# Side-chain replacements in a nanobody against a head-tail adaptor

The target, a head-tail adaptor: MSTFTILKYDKTGKRNSLGQIIHDFQESSTFDGWIDFLGGEESNAQNAITADSTHIIITFETSLEISISDRVRFKDRDYEVTYVDNPMELDDHLEIFLKAVG

The starting binder, a nanobody (VHH) of 125 residues: EVQLVESGGGVVQPGRSLRLSCAASGFTLSNYFLHWVRQAPGKGLEWIGNIYLGGFIIYNPSLKSLVTISRDDSTNTLYLQMNSLRAEDTAIYYCARNAHDYDDGSGHHKTEYSWGKGTLVTVSS

This is the structural model for those sequences.
Amino acid sequence: MSTFTILKYDKTGKRNSLGQIIHDFQESSTFDGWIDFLGGEESNAQNAITADSTHIIITFETSLEISISDRVRFKDRDYEVTYVDNPMELDDHLEIFLKAVG
Amino acid sequence: EVQLVESGGGVVQPGRSLRLSCAASGFTLSNYFLHWVRQAPGKGLEWIGNIYLGGFIIYNPSLKSLVTISRDDSTNTLYLQMNSLRAEDTAIYYCARNAHDYDDGSGHHKTEYSWGKGTLVTVSS
């Protein structure tokens, strides 16, 4: 089980030389879960989400505020959130689909 | 045609073990997320656990010590081993296939589930 950091795009406490507030992805909160690699399978992805995603995180923190506008940081790598699923709408766990940034 | 057929249910005494099977046809199990769920009489669905594409398995924490999920790719069959059965484990047990999809052109997500008919497990003395 690993700990992950959510990055949210928001204003920083910094200003540029023109006095404008700088916006960037910033660490927000953490959550616990398990990460697995999706790219070890054959090229026969069953749908667009799995074709565009490299990793999945499974978490029991079902009240987590995370969306496709957010990123996840793990082991000094950033991932874009491509999809968040609540399987069967049962609220027992979340599946968070990720694509590695760059 | 996608089909999931559960089997192995029946009447068992408390404390005994039981292995359920889910035979799949029309698709390859290792290409999909697969779930075991159950529904006790008069209750909602309870999630048991999932197996993911690479064989990674995650369980409902309240059931983790009592169940084991496995998959035999050569027979295209998913299994649920249950141990130390109790009266509260009486339920219809289902396997389900979860296929994730984007809606074309809009990024709108769809989730499609294929369900088996279920197999009844009755734990009674």

The site spanned several target strands, where Trp34, Ile56, Ile58, Tyr83 and Phe97 lay among the acidic Asp36, Asp85 and Glu95. It also took in a helix bearing Ala48, Ile49 and Asp52, a polar loop with Gln46 and Asn47, and a loop with Pro87, Met88 and Leu90. The nanobody met it with all three complementarity-determining regions (CDRs) and part of its framework. Numbering is sequential along each chain and follows no antibody scheme.

All structures and effects on binding described here were computed by a predictive model, and none was measured. A script chose the replacements, making each variant from the incumbent, the best design up to that point.

## F56A and H100I

The variant combining F56A in CDR2 with H100I in CDR3 came out behind the starting design in the prediction. Phe56 had rested against the target's Trp34, Asp36 and Ile58. His100 had touched the target's Ile49, Asp85 and Phe97 and made a backbone hydrogen bond to its Asn47. With both rings gone, the nanobody could not be placed reliably, and neither replacement could be blamed alone.

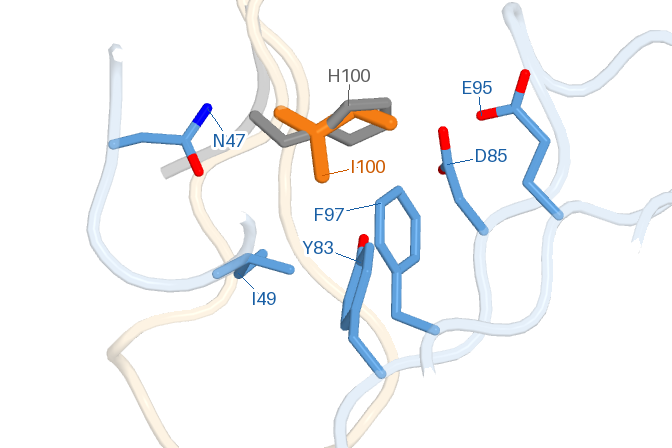
H100I, with the variant laid onto the earlier design's pose, showing the old side chain in gray, the new one in orange and target residues including Asn47, Ile49 and Phe97 in blue. These views use one predicted model apiece and draw its polar contacts as dashes; the text counts only contacts that most of the models share.

## H109I

H109I, in CDR3, left predicted affinity about the same, and the starting design stayed. Histidine had touched only the target's Tyr83, whereas isoleucine also reached Ile49 on the target's helix. That added hydrophobic contact was apparently too little to matter.

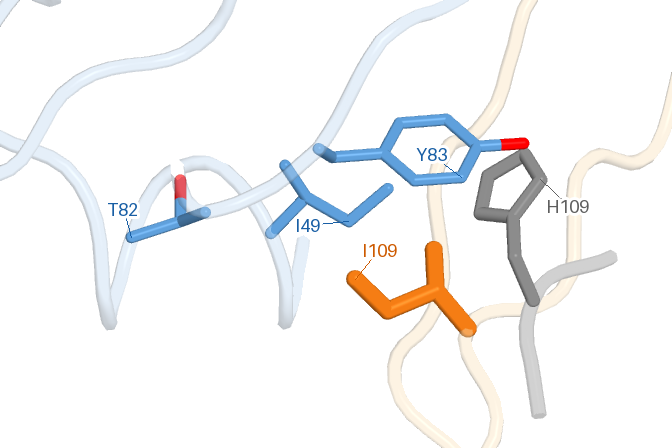
H109I beside the target's Ile49, Thr82 and Tyr83.

## Y113K

The CDR3 replacement Y113K brought a large predicted loss. Tyr113 had lain against the target's Met88 and hydrogen-bonded to its backbone, while the lysine variant had no dependable binding geometry. A flexible, charged chain was probably a poor substitute for a ring beside methionine.

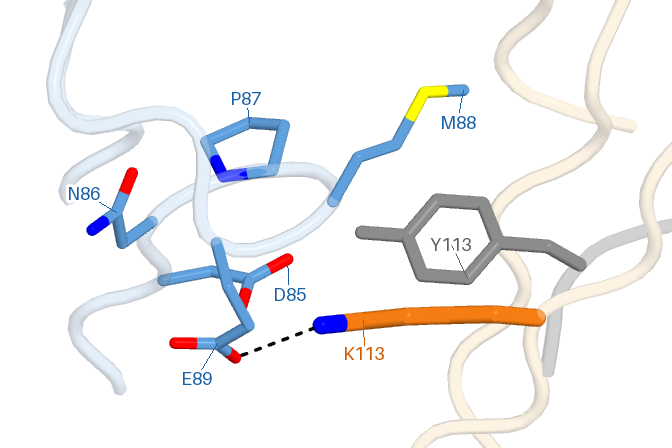
Y113K with the target's Asp85, Pro87 and Met88.

## H109W

With H109W in CDR3, the variant came out ahead in the prediction and became the incumbent. Tryptophan kept the contact with the target's Tyr83 and extended across Ala48, Ile49 and Asp52 of its helix, hydrogen-bonding to Asp52. Elsewhere, the binder's His100 and Thr111 engaged the target's Tyr83, and the binder's Asn31 gained a backbone hydrogen bond to the target's Asn47. The indole offered a broad face and a hydrogen-bond donor together, which may explain why it helped where isoleucine had not.

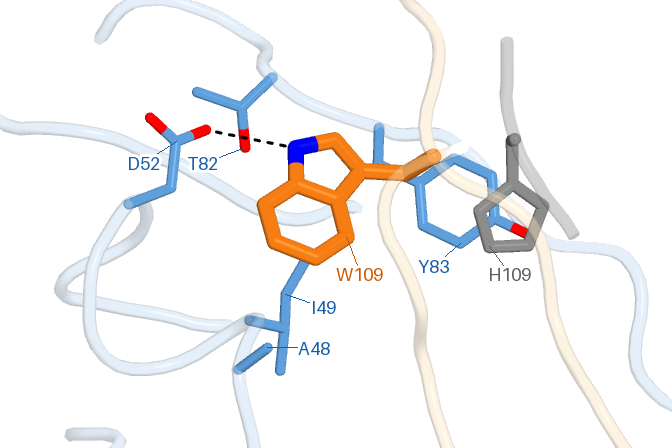
H109W among the target's Ala48, Ile49, Asp52 and Tyr83.

## F33L

Predicted affinity was far lower after F33L in CDR1. Phe33 had sat among the target's Leu38, Ile56, Glu95 and Phe97, and with leucine the model found no convincing arrangement of the complex. Because leucine is also hydrophobic, the result suggested that this patch needed the size or flatness of the ring.

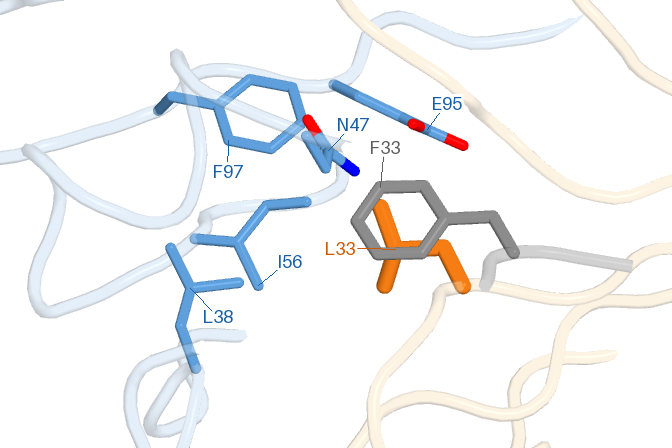
F33L facing the target's Leu38, Ile56, Glu95 and Phe97.

## G54S

G54S, in CDR2, produced a predicted gain and was carried forward with Trp109. Glycine had made no lasting contact, but serine formed a hydrogen bond to the target's Asp36. A small hydroxyl side chain suits an adjacent carboxylate, and this bond was the likely source of the gain.

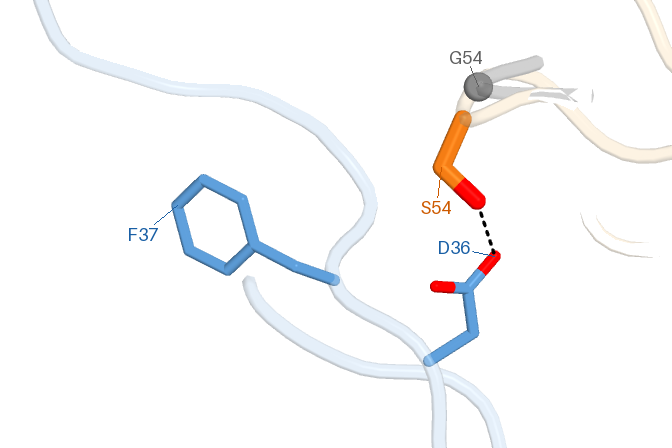
G54S near the target's Asp36 and Phe37.

## Y32V

The Y32V variant, altered in CDR1, fell far behind the incumbent in the prediction. Tyr32 had lain along the target's Gln46 and Asn47, hydrogen-bonding to the Gln46 backbone. Valine, shorter and without a hydroxyl, made no persistent contact and presumably could not reach that loop. The binder's Asn50 also lost its hydrogen bond to the target's His93, and a new one from the binder's Tyr113 to the target's Asp85 did not compensate.

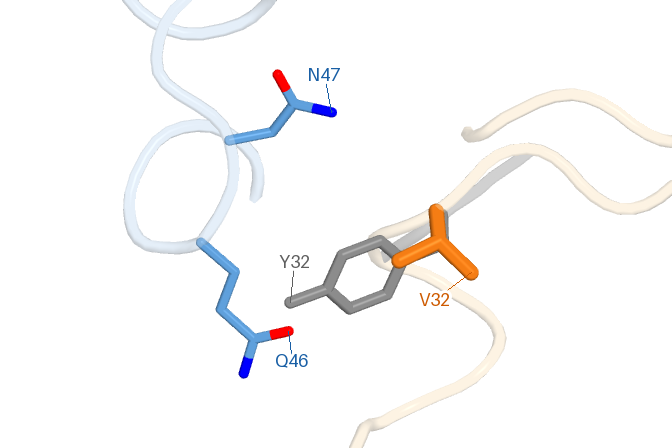
Y32V alongside the target's Gln46 and Asn47.

## Y52I

Y52I in CDR2 was expected to hurt binding greatly. Tyrosine had matched a mixed surface, covering the target's Ile56 and Ile58 while hydrogen-bonding to its Glu95. Isoleucine touched only the target's Asp36. The disturbance seemed to spread, since the binder's Asn50 lost its bond to the target's His93 and the binder's Phe56 left the target's Ile58.

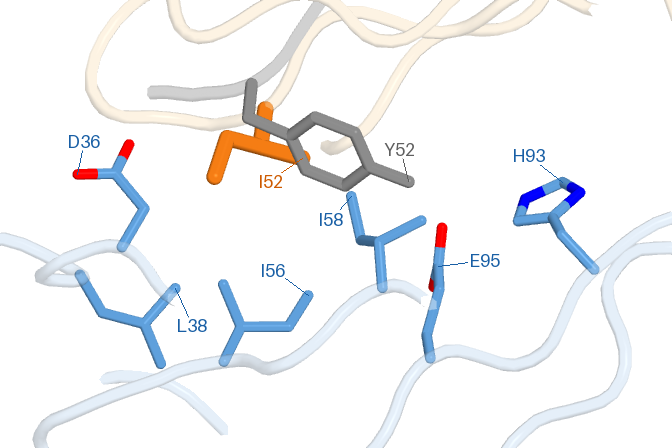
Y52I with the target's Asp36, Ile56, Ile58 and Glu95.

## Y52S and D101Y

Pairing Y52S in CDR2 with D101Y in CDR3 gave a large predicted loss. Ser52 hydrogen-bonded to the target's Asp36 but kept none of the tyrosine's contacts, and the binder's Asn50, Leu53 and Phe56 lost interactions too. Position 101 had no stable contact in either form. Given the Y52I result, removal of Tyr52 was the likelier cause, although D101Y was not tested alone.

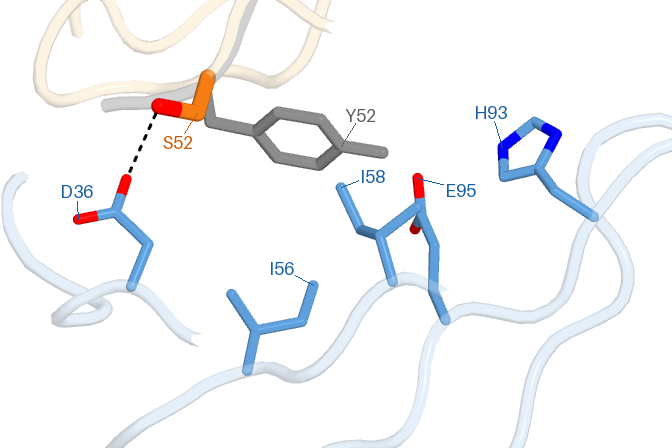
Y52S amid the target's Asp36, Ile56, Ile58 and Glu95.

## W109N

After W109N in CDR3, predicted affinity was lower. In the incumbent, tryptophan had covered the target's Ala48, Ile49, Asp52 and Tyr83. Asparagine held none of them, and the binder's Thr111 lost a hydrogen bond to the target's Asp85. A donor group without the indole's reach and surface appeared insufficient.

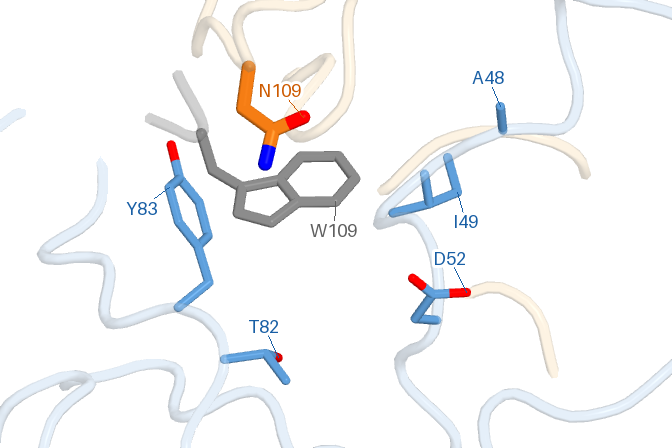
W109N opposite the target's Ala48, Ile49, Asp52 and Tyr83.

## L34M and F56M

L34M in CDR1 and F56M in CDR2 together came out level with the incumbent in the prediction and were not kept. Binder position 34 made no regular contact before or after. Met56 stayed against the target's Trp34 and Asp36 and exchanged its Ile58 for Ile35, while the binder's Ser54 added a backbone hydrogen bond to the target's Asp36. Methionine's long nonpolar chain seemed an adequate stand-in for the ring.

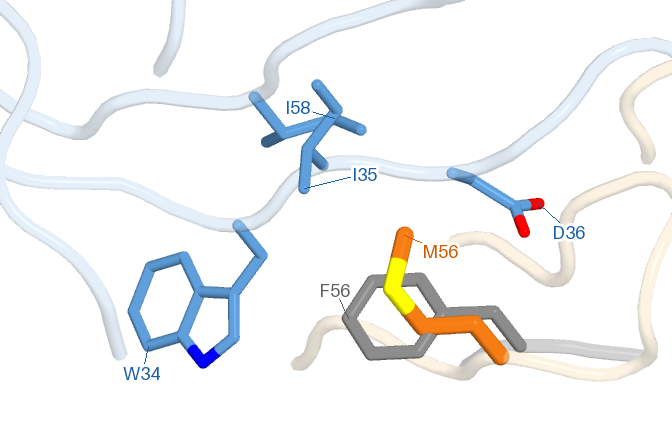
F56M beside the target's Trp34, Ile35, Asp36 and Ile58.

## N98P and G105S

The CDR3 replacements N98P and G105S were together expected to help, and the variant became the incumbent. Neither position touched the target consistently before or after, so the contacts did not explain the gain. Adding proline and removing glycine both restrict a backbone and might have steadied the loop, but their separate effects were unknown.

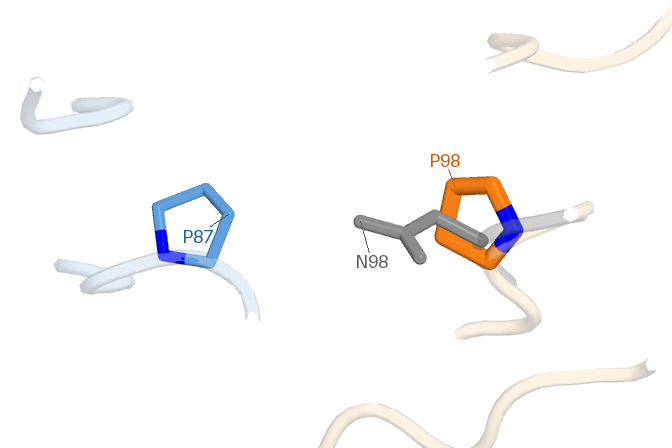
N98P with the target's Pro87.

## T111D

T111D, in CDR3, put the variant far behind in the prediction. Thr111 had hydrogen-bonded to the target's Tyr83 and Asp85, and aspartate kept no hold on either, plausibly because Asp85 repelled its like charge. The binder's His100 gained a bond to that same Asp85, but Thr28 and Asn31 in CDR1 lost interactions with the target loop carrying Asn44 and Gln46.

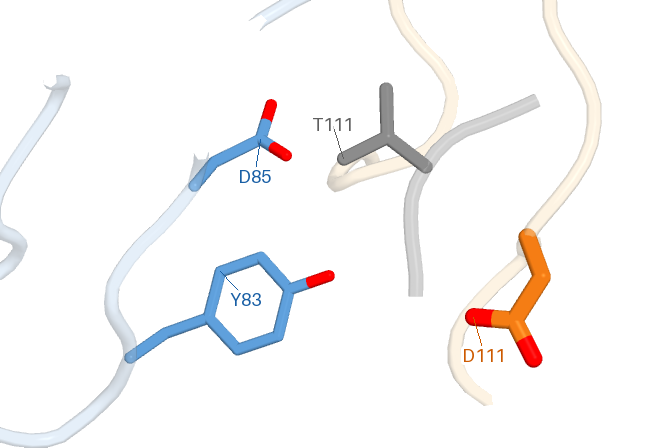
T111D next to the target's Tyr83 and Asp85.

## F27L

The CDR1 replacement F27L caused a large predicted loss. Phe27 had only grazed the target's Gln46, and leucine made no sustained contact. However, the binder's Thr28 and Asn31 lost their hydrogen bonds to Gln46, and Asn31 parted from the target's Asn44. New contacts by the binder's Phe33, His100 and Tyr113 did not offset this. Phe27 may therefore have supported the shape of CDR1, positioning its neighbors for the target.

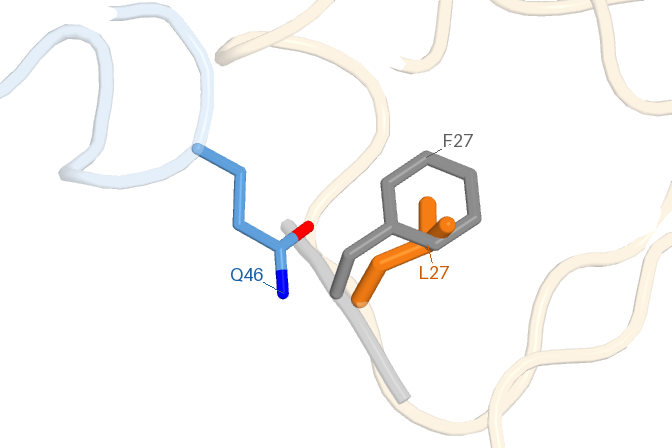
F27L near the target's Gln46.

## F56M

On its own, F56M in CDR2 made no appreciable difference to predicted affinity and was not adopted. Phenylalanine had touched the target's Trp34 and Ile58, whereas methionine touched its Trp34 and Asp36. The binder's Ser54 gained a backbone hydrogen bond to that aspartate, and the binder's Phe33 lost contact with the target's Glu95. These exchanges appeared to balance.

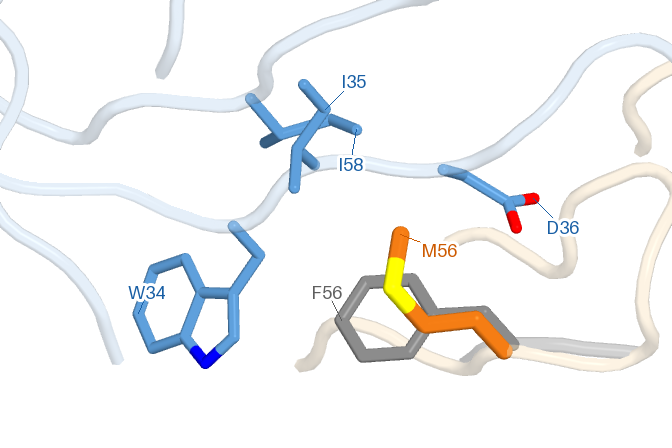
F56M against the target's Trp34, Asp36 and Ile58.

## I57T

With I57T in CDR2, the prediction was essentially unchanged, and the incumbent stood. Although it lay between two binder residues that contacted the target, position 57 did not engage it with either side chain. That probably explained why a more polar residue was tolerated.

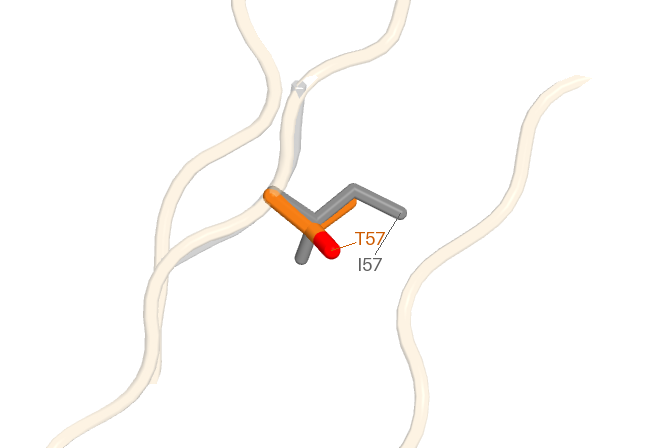
I57T, with no target residue close enough to be drawn.

## H100Y

H100Y in CDR3 was expected neither to help nor to hurt, so histidine remained. Tyrosine preserved the contacts with the target's Ile49, Tyr83 and Phe97, reached its Asn47 and hydrogen-bonded to its Glu95. Meanwhile, the binder's Thr28 and Asn31 lost bonds to the target's Gln46, and the binder's Phe33 drew away from Glu95. The larger ring seemed to gain its contacts at the expense of CDR1.

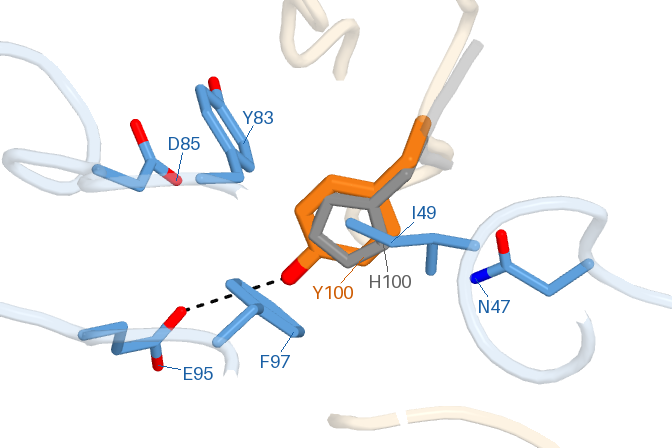
H100Y among the target's Asn47, Ile49, Tyr83, Glu95 and Phe97.

## L34M and F56M with Pro98 and Ser105 present

L34M in CDR1 and F56M in CDR2, repeated on the newer incumbent, again gave neither a predicted gain nor a loss and were left out. Met34 formed no stable contact, and Met56 kept the target's Trp34 while trading its Ile58 for Asp36. The changes at the binder's Ser54 and Phe33 matched those of F56M alone, suggesting that L34M contributed little.

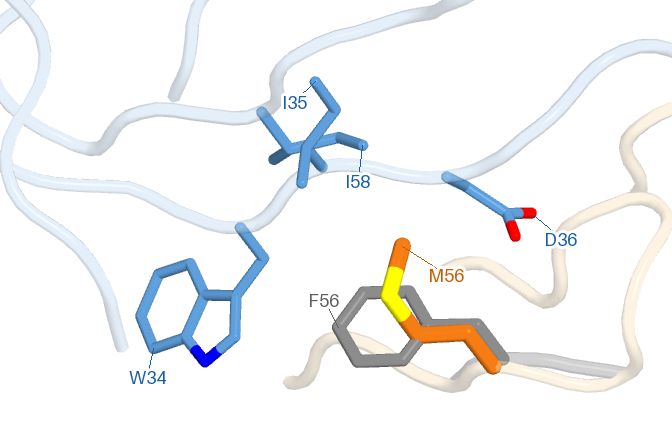
F56M with the target's Trp34, Ile35, Asp36 and Ile58.

## The resulting design

The best design overall carried H109W, G54S, N98P and G105S. It came out far ahead of the starting nanobody in the prediction, and its interface was modelled with confidence.

Its sequence: EVQLVESGGGVVQPGRSLRLSCAASGFTLSNYFLHWVRQAPGKGLEWIGNIYLSGFIIYNPSLKSLVTISRDDSTNTLYLQMNSLRAEDTAIYYCARPAHDYDDSSGHWKTEYSWGKGTLVTVSS

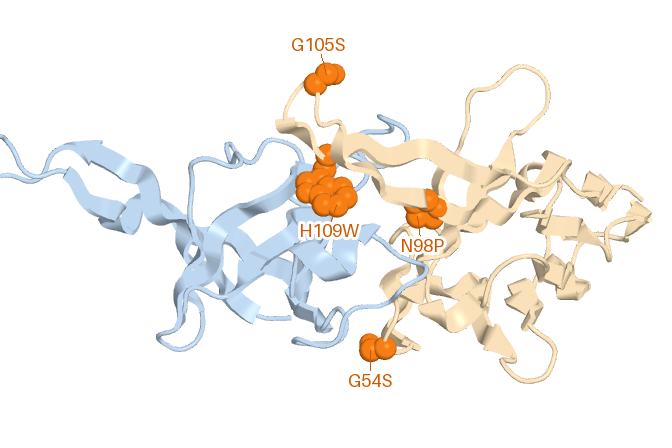
The whole final complex, with the target in pale blue, the binder in pale orange and the side chains that differ from the start as orange spheres.

## What the target wanted from a binder

The predictions favored aromatic side chains at the main binder positions: Phe33 on the hydrophobic patch around the target's Ile56 and Phe97, and rings bearing a hydrogen-bond donor at the others. Tyr32 served the target's Gln46 loop, Tyr52 its Ile56, Ile58 and Glu95, and Tyr113 its Met88, while Trp109 bridged its helix and Tyr83. Small hydroxyl residues suited the target's aspartates, with Ser54 at Asp36 and Thr111 at Asp85. The framework's Val37, Leu45, Trp47 and Trp115 covered target loops, but their importance went untested.

Away from the main contacts, the predictions favored keeping the binder's Phe27 and adopting Pro98 and Ser105 as a pair. They tolerated Met34, Met56, Thr57 and Tyr100 without benefit, and additional contacts did not always raise predicted affinity. The changes they disfavored were trading the binder's rings at 27, 32, 33 or 52 for smaller aliphatic side chains, shrinking Trp109 to asparagine, and introducing charge as Asp111 beside the target's Asp85 or Lys113 beside its Met88.